# A nanobody against a MerR family regulator

The target was a MerR family transcriptional regulator from Campylobacterales, possibly a single domain of it: MHDYDEPVYLISIVSKVLDIHPQTLRQYEREGLVSPGRTEGKMRLYSAHDMDRIRMILNLTKELGVNLAGVDVIFRLQERIAEYEREIEELRARILELGGETD

The starting nanobody (VHH) was: EVQLLESGGGEVQPGGSLRLSCAASGFTFSFYATSWYRQAPGKQREWVSVISIVGTTYYAESVKGRFTISRDNAKNTLYLQMSSLRAEDTAVYYCAKLRGWFPNGEPSYWGQGTLVTVKP

Predicted starting complex, target first:
């Protein structure tokens, strides 16, 4: 899978594809929930990754009633979990180098 | 303990279909993207397909239009429906748990694999 993080979609395309008002997309950016790229002309460009984040925000807010502050906490916790999993793999690899065994 | 157990492999004629299943346990299945990979003899393991926790799917170009990934969170099971199978699809197929919600996460755990053989 390639180009997942490449910012290529204008806000108008994202708005149409996800059926979401551009003002709401700007709000998500202001809240730090998405960080689109910019052209030299300062136009927002979203990646496929950004679009999946927006889909998750819509699911949490509309289906589960989570407010945007809660969405932010949820995203931060998931990032911490992913970081810890990488750390665990690195530590297990180090244990094997030292002649040990992992659980 | 995280466990992923693939099943559904076997021998099939060209143009045939198979459905692979991956039974997951030891983690909250619905919180993670999951993926299929495959490894043909003498080749590196290659990505086949991925599904995010919101159901967004992506496919390698070589399988697009022929394979369908799906998941059933109630059964903790990932599926790969394969159709129009070709000789080059012969491989051991692996299920993977990714490190997060999104399809670009790295695999953190792998299943044992299930062999798919497409007869010449």
């Amino acid at each position: 899978m390639h180009d997942y993080d490449e910012p290529v979609y204008l806000i108008s395309i994202v708005s149409k594809v996800l059926d979401i008002h551009p003002q709401t997309l700007r709000q998500y950016e202001r809240e730090g929930l998405v960080s689109p790229g910019r052209t030299e002309g300062k136009m927002r460009l979203y990646s496929a990754h950004d679009m999946d984040r927006i889909r998750m925000i819509l699911n949490l807010t509309k289906e589960l009633g989570v407010n945007l502050a809660g969405v932010d906490v949820i995203f931060r916790l998931q990032e911490r979990i992913a970081e810890y999993e990488r750390e665990i793999e690195e530590l297990r690899a180090r244990i094997l180098e030292l002649g040990g065994e992992t659980d | 303990e995280v466990q992923l157990l693939e099943s559904g492999g076997g021998e099939v004629q060209p143009g045939g279909s198979l459905r692979l299943s991956c039974a997951a346990s030891g983690f909250t299945f619905s919180f993670y993207a999951t993926s299929w990979y495959r490894q043909a003899p003498g080749k590196q393991r290659e990505w086949v397909s991925v599904i995010s926790i919101v159901g967004t799917t992506y496919y390698a170009e070589s399988v697009k239009g022929r394979f369908t990934i799906s998941r059933d969170n109630a059964k903790n099971t990932l599926y790969l429906q394969m159709s129009s199978l070709r000789a080059e699809d012969t491989a051991v197929y692996y299920c993977a748990k990714l490190r997060g919600w999104f399809p670009n996460g790295e695999p953190s755990y792998w299943g044992q694999g299930t062999l798919v053989t497409v007869k010449p």

The site was mostly helical. It included the target's Ala48 to Asn59 stretch, a second stretch from Ile74 to Arg92, and the loop residues Met1 and Tyr4. Numbering runs sequentially along each chain and follows no antibody scheme. Nothing was assayed; all structures and effects on binding were predicted by a model. In each round, a script mutated the working design, meaning the best nanobody so far.

## CDR1 and the CDR3 salt bridges

Round 1 changed phenylalanine 31 to leucine in CDR1, where the ring had grazed target Gln78. With this mutation, predicted binding held about steady, and the working design stayed as it was. Leu31 made no lasting contact, suggesting that the ring had contributed little.

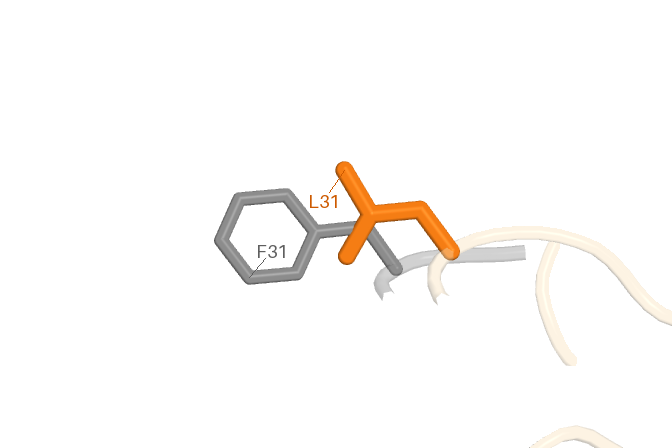
Phenylalanine 31 to leucine, with the old side chain gray and the new orange; target residues, blue in close-ups, are too distant to appear here. Only one of the repeated predictions is pictured each time, with dashes for its possible hydrogen bonds; the text counts only contacts that most of the models share.

Round 2 changed arginine 99 to glutamate in CDR3. The arginine had rested against target Glu85 and Arg86 and formed a salt bridge with Glu89. The variant was predicted to be a far weaker binder than the working design. It had no reliable pose, probably reflecting the lost bridge and a new negative charge beside two target glutamates.

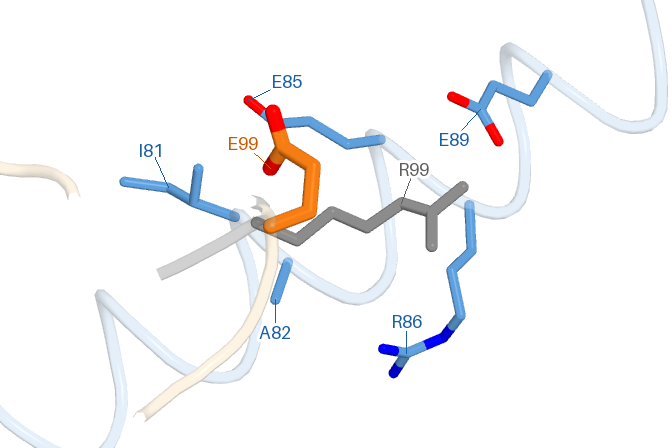
Arginine 99 to glutamate, overlaid on the earlier pose near target Glu85, Arg86 and Glu89.

## CDR2 and the neighboring CDR3 contacts

Round 3 changed tyrosine 58 to leucine in CDR2. The tyrosine had touched target Met1 and Tyr4 and hydrogen-bonded to Asp52. The mutation was a gain for predicted binding and was carried forward. Leu58 touched only target Tyr4, and binder Pro103 lost target Met1, but binder Val54 reached target Asp52 and binder Asn104 gained a hydrogen bond to target His49. These adjustments may have outweighed the losses.

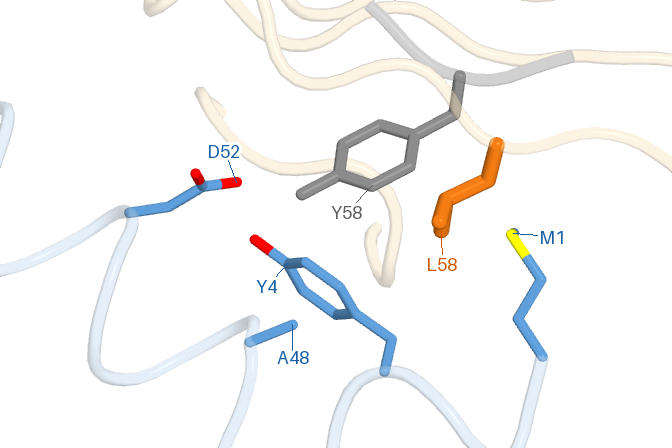
Tyrosine 58 to leucine, with target Met1, Tyr4, Ala48 and Asp52.

Round 4 combined valine 50 to aspartate, serine 52 to tyrosine, threonine 56 to histidine and tryptophan 101 to tyrosine. On the target, the valine had touched Met1, the serine had grazed Asp52, and the threonine had hydrogen-bonded to Asp52 and Arg55. The CDR3 tryptophan had lain against target Met56, Ile74, Phe75 and Gln78. With these mutations, modelled binding weakened sharply. No dependable pose emerged; a smaller ring on that largely hydrophobic patch was one of several possible causes.

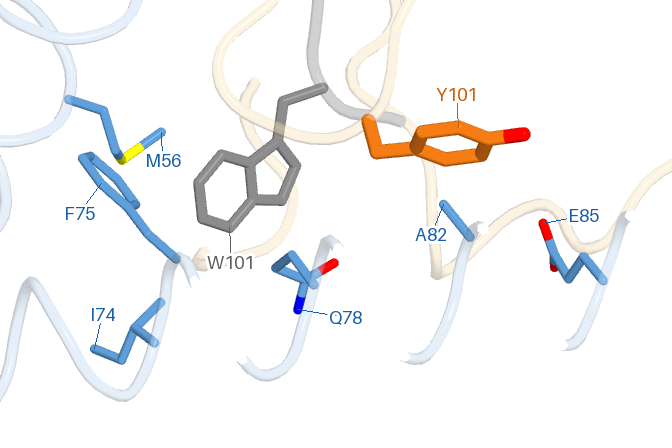
Tryptophan 101 to tyrosine, with target Met56, Ile74, Phe75 and Gln78.

Round 5 changed serine 52 to arginine, at a CDR2 position just within reach of target Asp52. The variant was computed to be a much weaker binder. It could not be placed with confidence, suggesting too little room for arginine despite the opposite charge nearby.

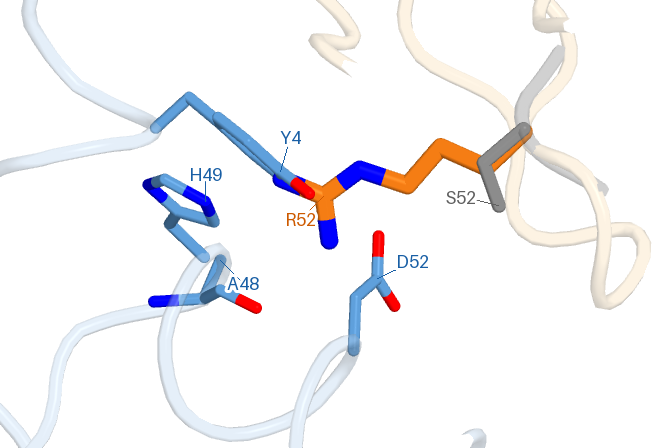
Serine 52 to arginine, overlaid on the earlier pose near target His49 and Asp52.

Round 6 changed valine 54 to glutamine, lysine 97 to asparagine, proline 103 to valine and proline 107 to histidine. The valine had contacted target Asp52, Arg55 and Met56, and the lysine had paired with target Glu85. In CDR3, Pro103 had touched target Tyr4, while Pro107 had no steady partner. The set was a large loss for predicted binding. The pose was uncertain, and either the missing salt bridge or a looser CDR3 could have contributed.

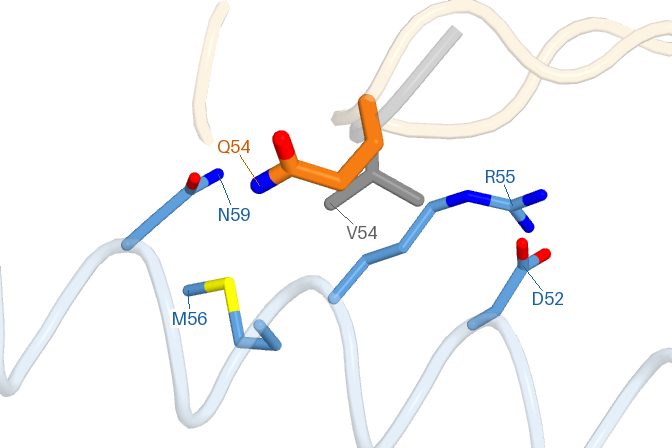
Valine 54 to glutamine, overlaid on the earlier pose near target Asp52, Arg55 and Met56.

Round 7 changed valine 54 to isoleucine, threonine 56 to aspartate, leucine 58 to tyrosine and arginine 99 to glycine. The three CDR2 residues had together covered target Tyr4, Asp52, Arg55 and Met56, while the arginine had bridged to target Glu89 beside the like-charged Arg86. With this set, predicted binding fell steeply. No convincing pose remained, perhaps because an acid now faced target Asp52 and the bridge was gone.

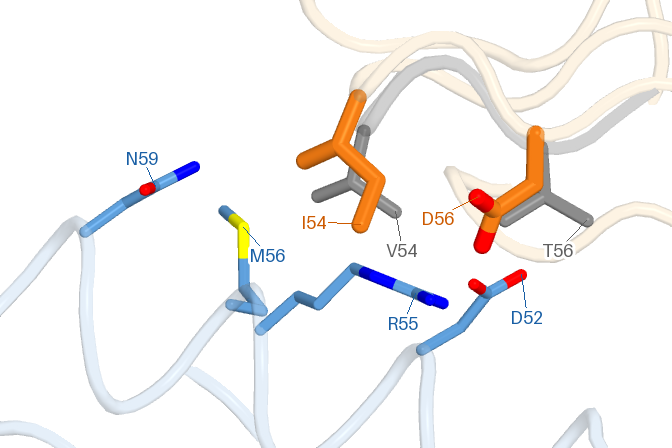
Valine 54 to isoleucine and threonine 56 to aspartate, overlaid on the earlier pose near target Asp52, Arg55 and Met56.

Round 8 changed isoleucine 53 to valine, shortening a CDR2 side chain that lay against target Met56. The variant was essentially no different in predicted binding and was not kept. Val53 held the same contact, so the extra methyl group seemed dispensable. Binder Arg99 picked up target Ala82, while binder Thr56 lost its hydrogen bond to target Arg55.

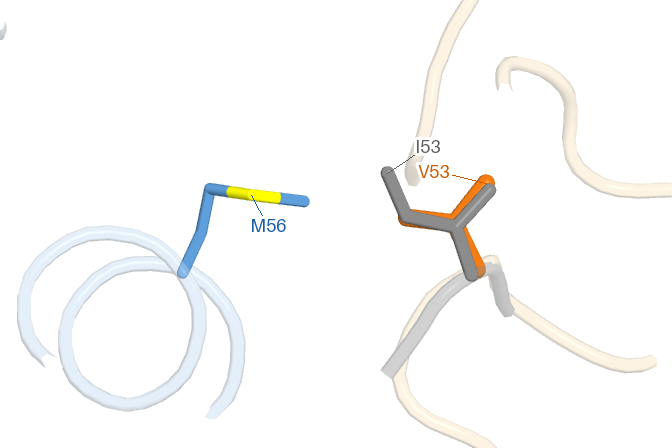
Isoleucine 53 to valine, with target Met56.

Round 9 changed isoleucine 53 to tyrosine, threonine 56 to aspartate, arginine 99 to tyrosine and serine 108 to alanine. On the target, the isoleucine had met Met56, the threonine Asp52 and Arg55, and the arginine Arg86 and Glu89; the serine had brushed Glu85 and Glu89. The combination was a heavy loss for modelled binding. Its pose was unresolved. As in round 7, it added an acid and removed a salt bridge, though neither change was isolated.

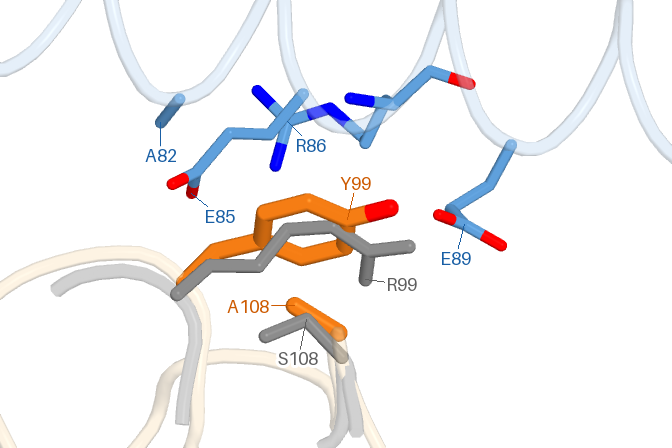
Arginine 99 to tyrosine and serine 108 to alanine, with target Glu85, Arg86 and Glu89.

Round 10 changed isoleucine 53 to valine, threonine 56 to serine, asparagine 104 to aspartate and glutamate 106 to proline. The first two had contacted target Met56, Asp52 and Arg55. In CDR3, the asparagine had touched target Tyr4 and hydrogen-bonded to Asp5 and His49, while the glutamate had no steady partner. With these mutations, predicted binding improved, and all four entered the working design.

Val53 kept target Met56, Ser56 bonded only to target Asp52, and Asp104 rested on target Tyr4 and His49. Binder Tyr32 gained packing and a hydrogen bond with target Glu85. Pro106 made no stable contact but may have stiffened CDR3. Val53 alone had been neutral, and no single mutation could be credited.

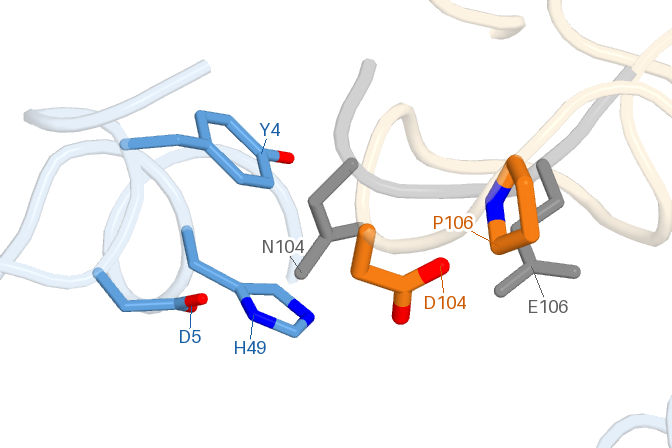
Asparagine 104 to aspartate and glutamate 106 to proline, with target Tyr4, Asp5 and His49.

## Around target Tyr4 and Asp52

Round 11 changed phenylalanine 102 to lysine in CDR3. The ring had sat among target Tyr4, His49, Asp52 and Arg53. The variant was predicted to bind far more weakly than the working design. It lacked a trustworthy pose; a flexible, charged chain probably could not replace the ring's packing.

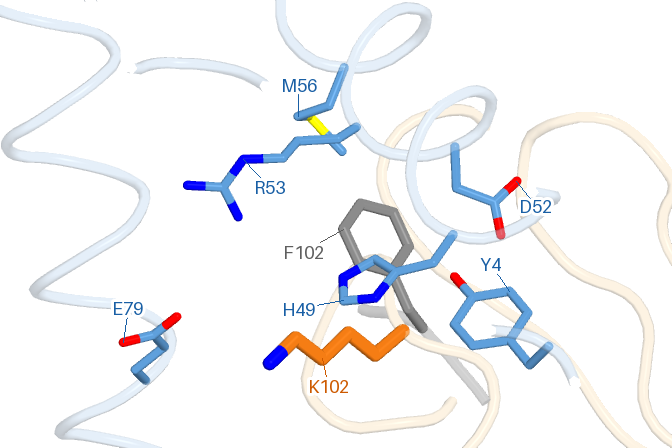
Phenylalanine 102 to lysine, with target Tyr4, His49, Asp52 and Arg53.

Round 12 changed serine 56 to lysine, replacing a hydrogen-bond partner of target Asp52. The mutation was a large loss for computed binding. No clear pose was found. Although lysine can pair with aspartate, this position seemed to suit a short hydroxyl side chain.

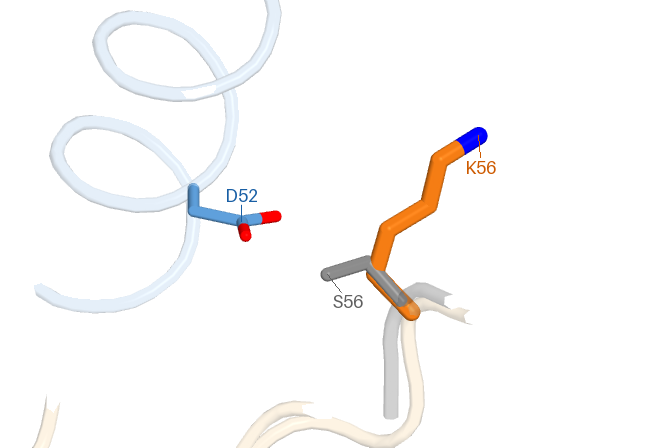
Serine 56 to lysine, overlaid on the earlier pose near target Asp52.

Round 13 changed serine 56 to histidine, phenylalanine 102 to isoleucine, aspartate 104 to phenylalanine and serine 108 to methionine. The first three had together engaged target Tyr4, His49, Asp52 and Arg53, and the fourth had skimmed Glu85 and Glu89. With these mutations, predicted binding weakened greatly.

The pose shifted: His56 met target Tyr4 and Ala48, Phe104 met target Tyr4, and Ile102 and Met108 had no steady contacts. Binder Phe31 reached target Met56, Asn59 and Leu64, while binder Tyr32 and Val54 lost target Glu85 and Met56, respectively. Losing the hold around target Asp52 may have let the nanobody slide.

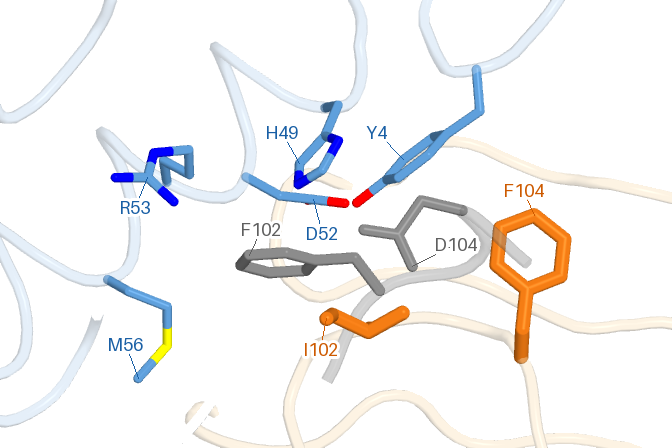
Phenylalanine 102 to isoleucine and aspartate 104 to phenylalanine, with target Tyr4, His49, Asp52 and Arg53.

Round 14 changed leucine 58 to methionine, arginine 99 to tryptophan, aspartate 104 to phenylalanine and tyrosine 109 to tryptophan. On the target, the leucine had touched Tyr4, the arginine Arg86 and Glu89, and the aspartate Tyr4 and His49; the tyrosine had hydrogen-bonded to Arg92. The variant was a far weaker binder in the model. Its placement was uncertain, plausibly because bulky rings had replaced polar partners.

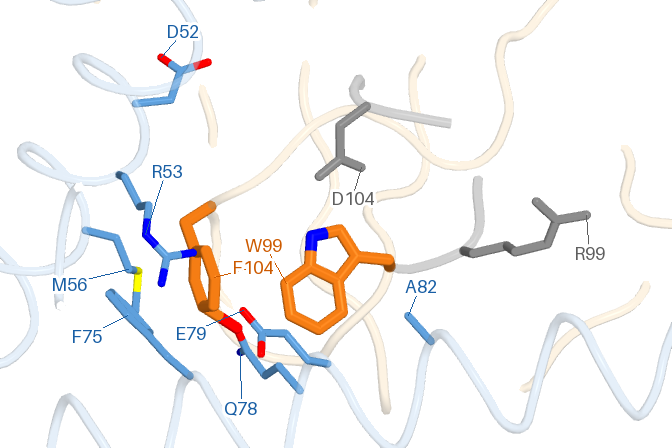
Arginine 99 to tryptophan and aspartate 104 to phenylalanine, with target Arg53, Met56, Phe75 and Gln78.

Round 15 changed leucine 58 to tyrosine, where the leucine had touched only target Tyr4. The mutation was a large gain for predicted binding and was kept. Tyr58 lay against target Met1, Tyr4 and Ala48 and hydrogen-bonded to Asp52, while binder Phe102 lost target His49. Since round 3 had favored leucine, the value of the ring and hydroxyl apparently depended on the round 10 mutations. The contacts did not fully explain the reversal.

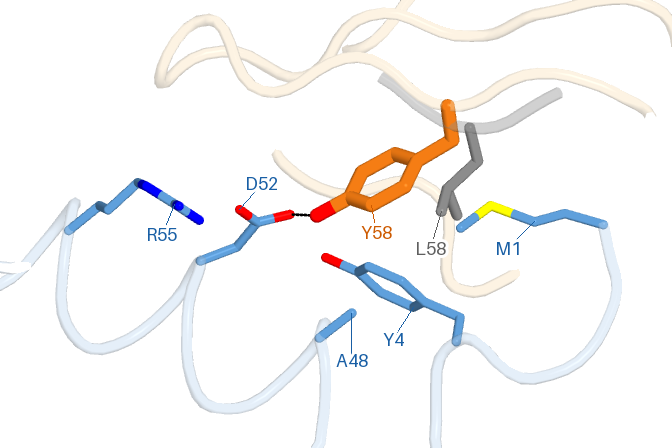
Leucine 58 to tyrosine, with target Met1, Tyr4, Ala48 and Asp52.

Round 16 changed serine 52 to arginine in this new background, where the serine still only grazed target Asp52. With arginine, modelled binding dropped sharply. Again there was no reliable pose, consistent with crowding.

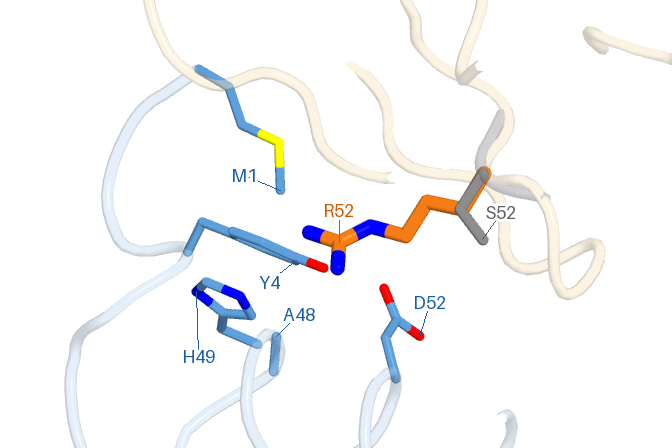
Serine 52 to arginine, overlaid on the earlier pose near target Met1, Tyr4 and Asp52.

Round 17 changed serine 56 to arginine, tyrosine 58 to arginine, arginine 99 to tyrosine and phenylalanine 102 to glutamate. The first two had hydrogen-bonded to target Asp52, the arginine had bridged to target Glu89, and both rings had touched target Tyr4. The variant was expected to be a much weaker binder. No pose could be trusted, probably because several anchoring contacts were disturbed together.

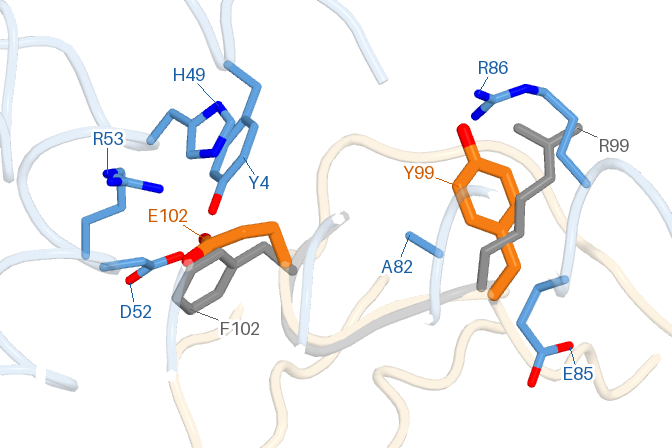
Arginine 99 to tyrosine and phenylalanine 102 to glutamate, overlaid on the earlier pose near target Tyr4, Asp52, Glu85 and Arg86.

Round 18 changed tyrosine 58 to valine, replacing the side chain that spanned target Met1, Tyr4, Ala48 and Asp52. The mutation was a large loss for predicted binding. Val58 only brushed target Asp3 and Tyr4, and binder Val53 lost target Met56. Binder Ser52 gained a hydrogen bond to target Asp52, and binder Phe102 regained target His49. Valine was probably too short to pack as leucine or tyrosine had.

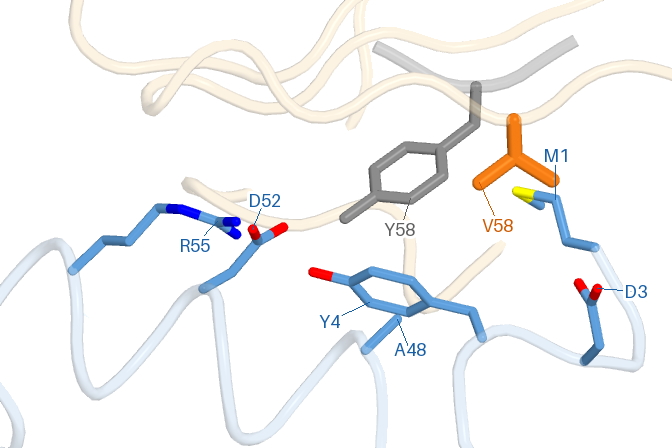
Tyrosine 58 to valine, with target Met1, Asp3, Tyr4 and Asp52.

## CDR1 beside the interface

Round 19 changed threonine 34 to valine, at a CDR1 position without steady target contact. With valine, predicted binding stayed about level, and the mutation was not kept. Val34 also made no lasting contact, which likely explained the result.

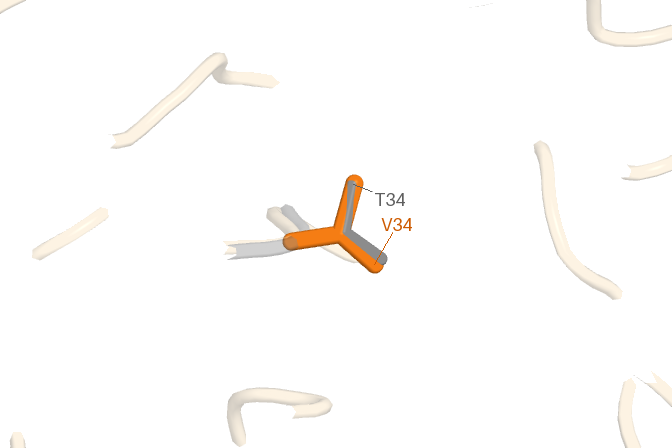
Threonine 34 to valine, with no target residue close enough to draw.

## The whole interface

The best design overall came from round 15: EVQLLESGGGEVQPGGSLRLSCAASGFTFSFYATSWYRQAPGKQREWVSVISVVGSTYYAESVKGRFTISRDNAKNTLYLQMSSLRAEDTAVYYCAKLRGWFPDGPPSYWGQGTLVTVKP

It differed from the start by Val53, Ser56, Asp104 and Pro106. Its predicted binding was far better, and its interface was modelled with confidence.

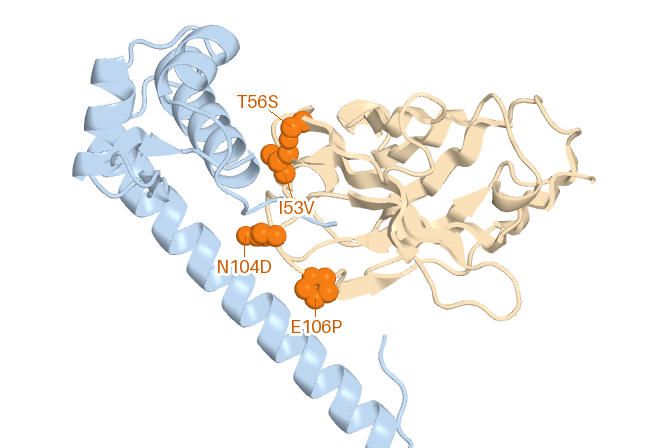
The final complex, with the target pale blue, the binder pale orange and side chains that differ from the start as orange spheres.

The predictions favored a binder with aromatic anchors: Phe102 against target Tyr4, Asp52 and Arg53, and, in the final background, Tyr58 covering the target's N-terminal loop while bonding to its Asp52. Binder Trp101 covered target Met56, Ile74 and Phe75, though it was never mutated alone. Target Glu85 and Glu89 were met by positive charges at binder positions 97 and 99, with the evidence clearer for Arg99, and binder Tyr32 added a hydrogen bond there.

In CDR2, the predictions favored compact residues: valine or isoleucine at 53, valine at 54, serine at 52 and a short hydroxyl side chain at 56. They argued against long basic side chains at binder positions 52 and 56, valine at 58, an acid at 99 and a charged replacement for the ring at 102.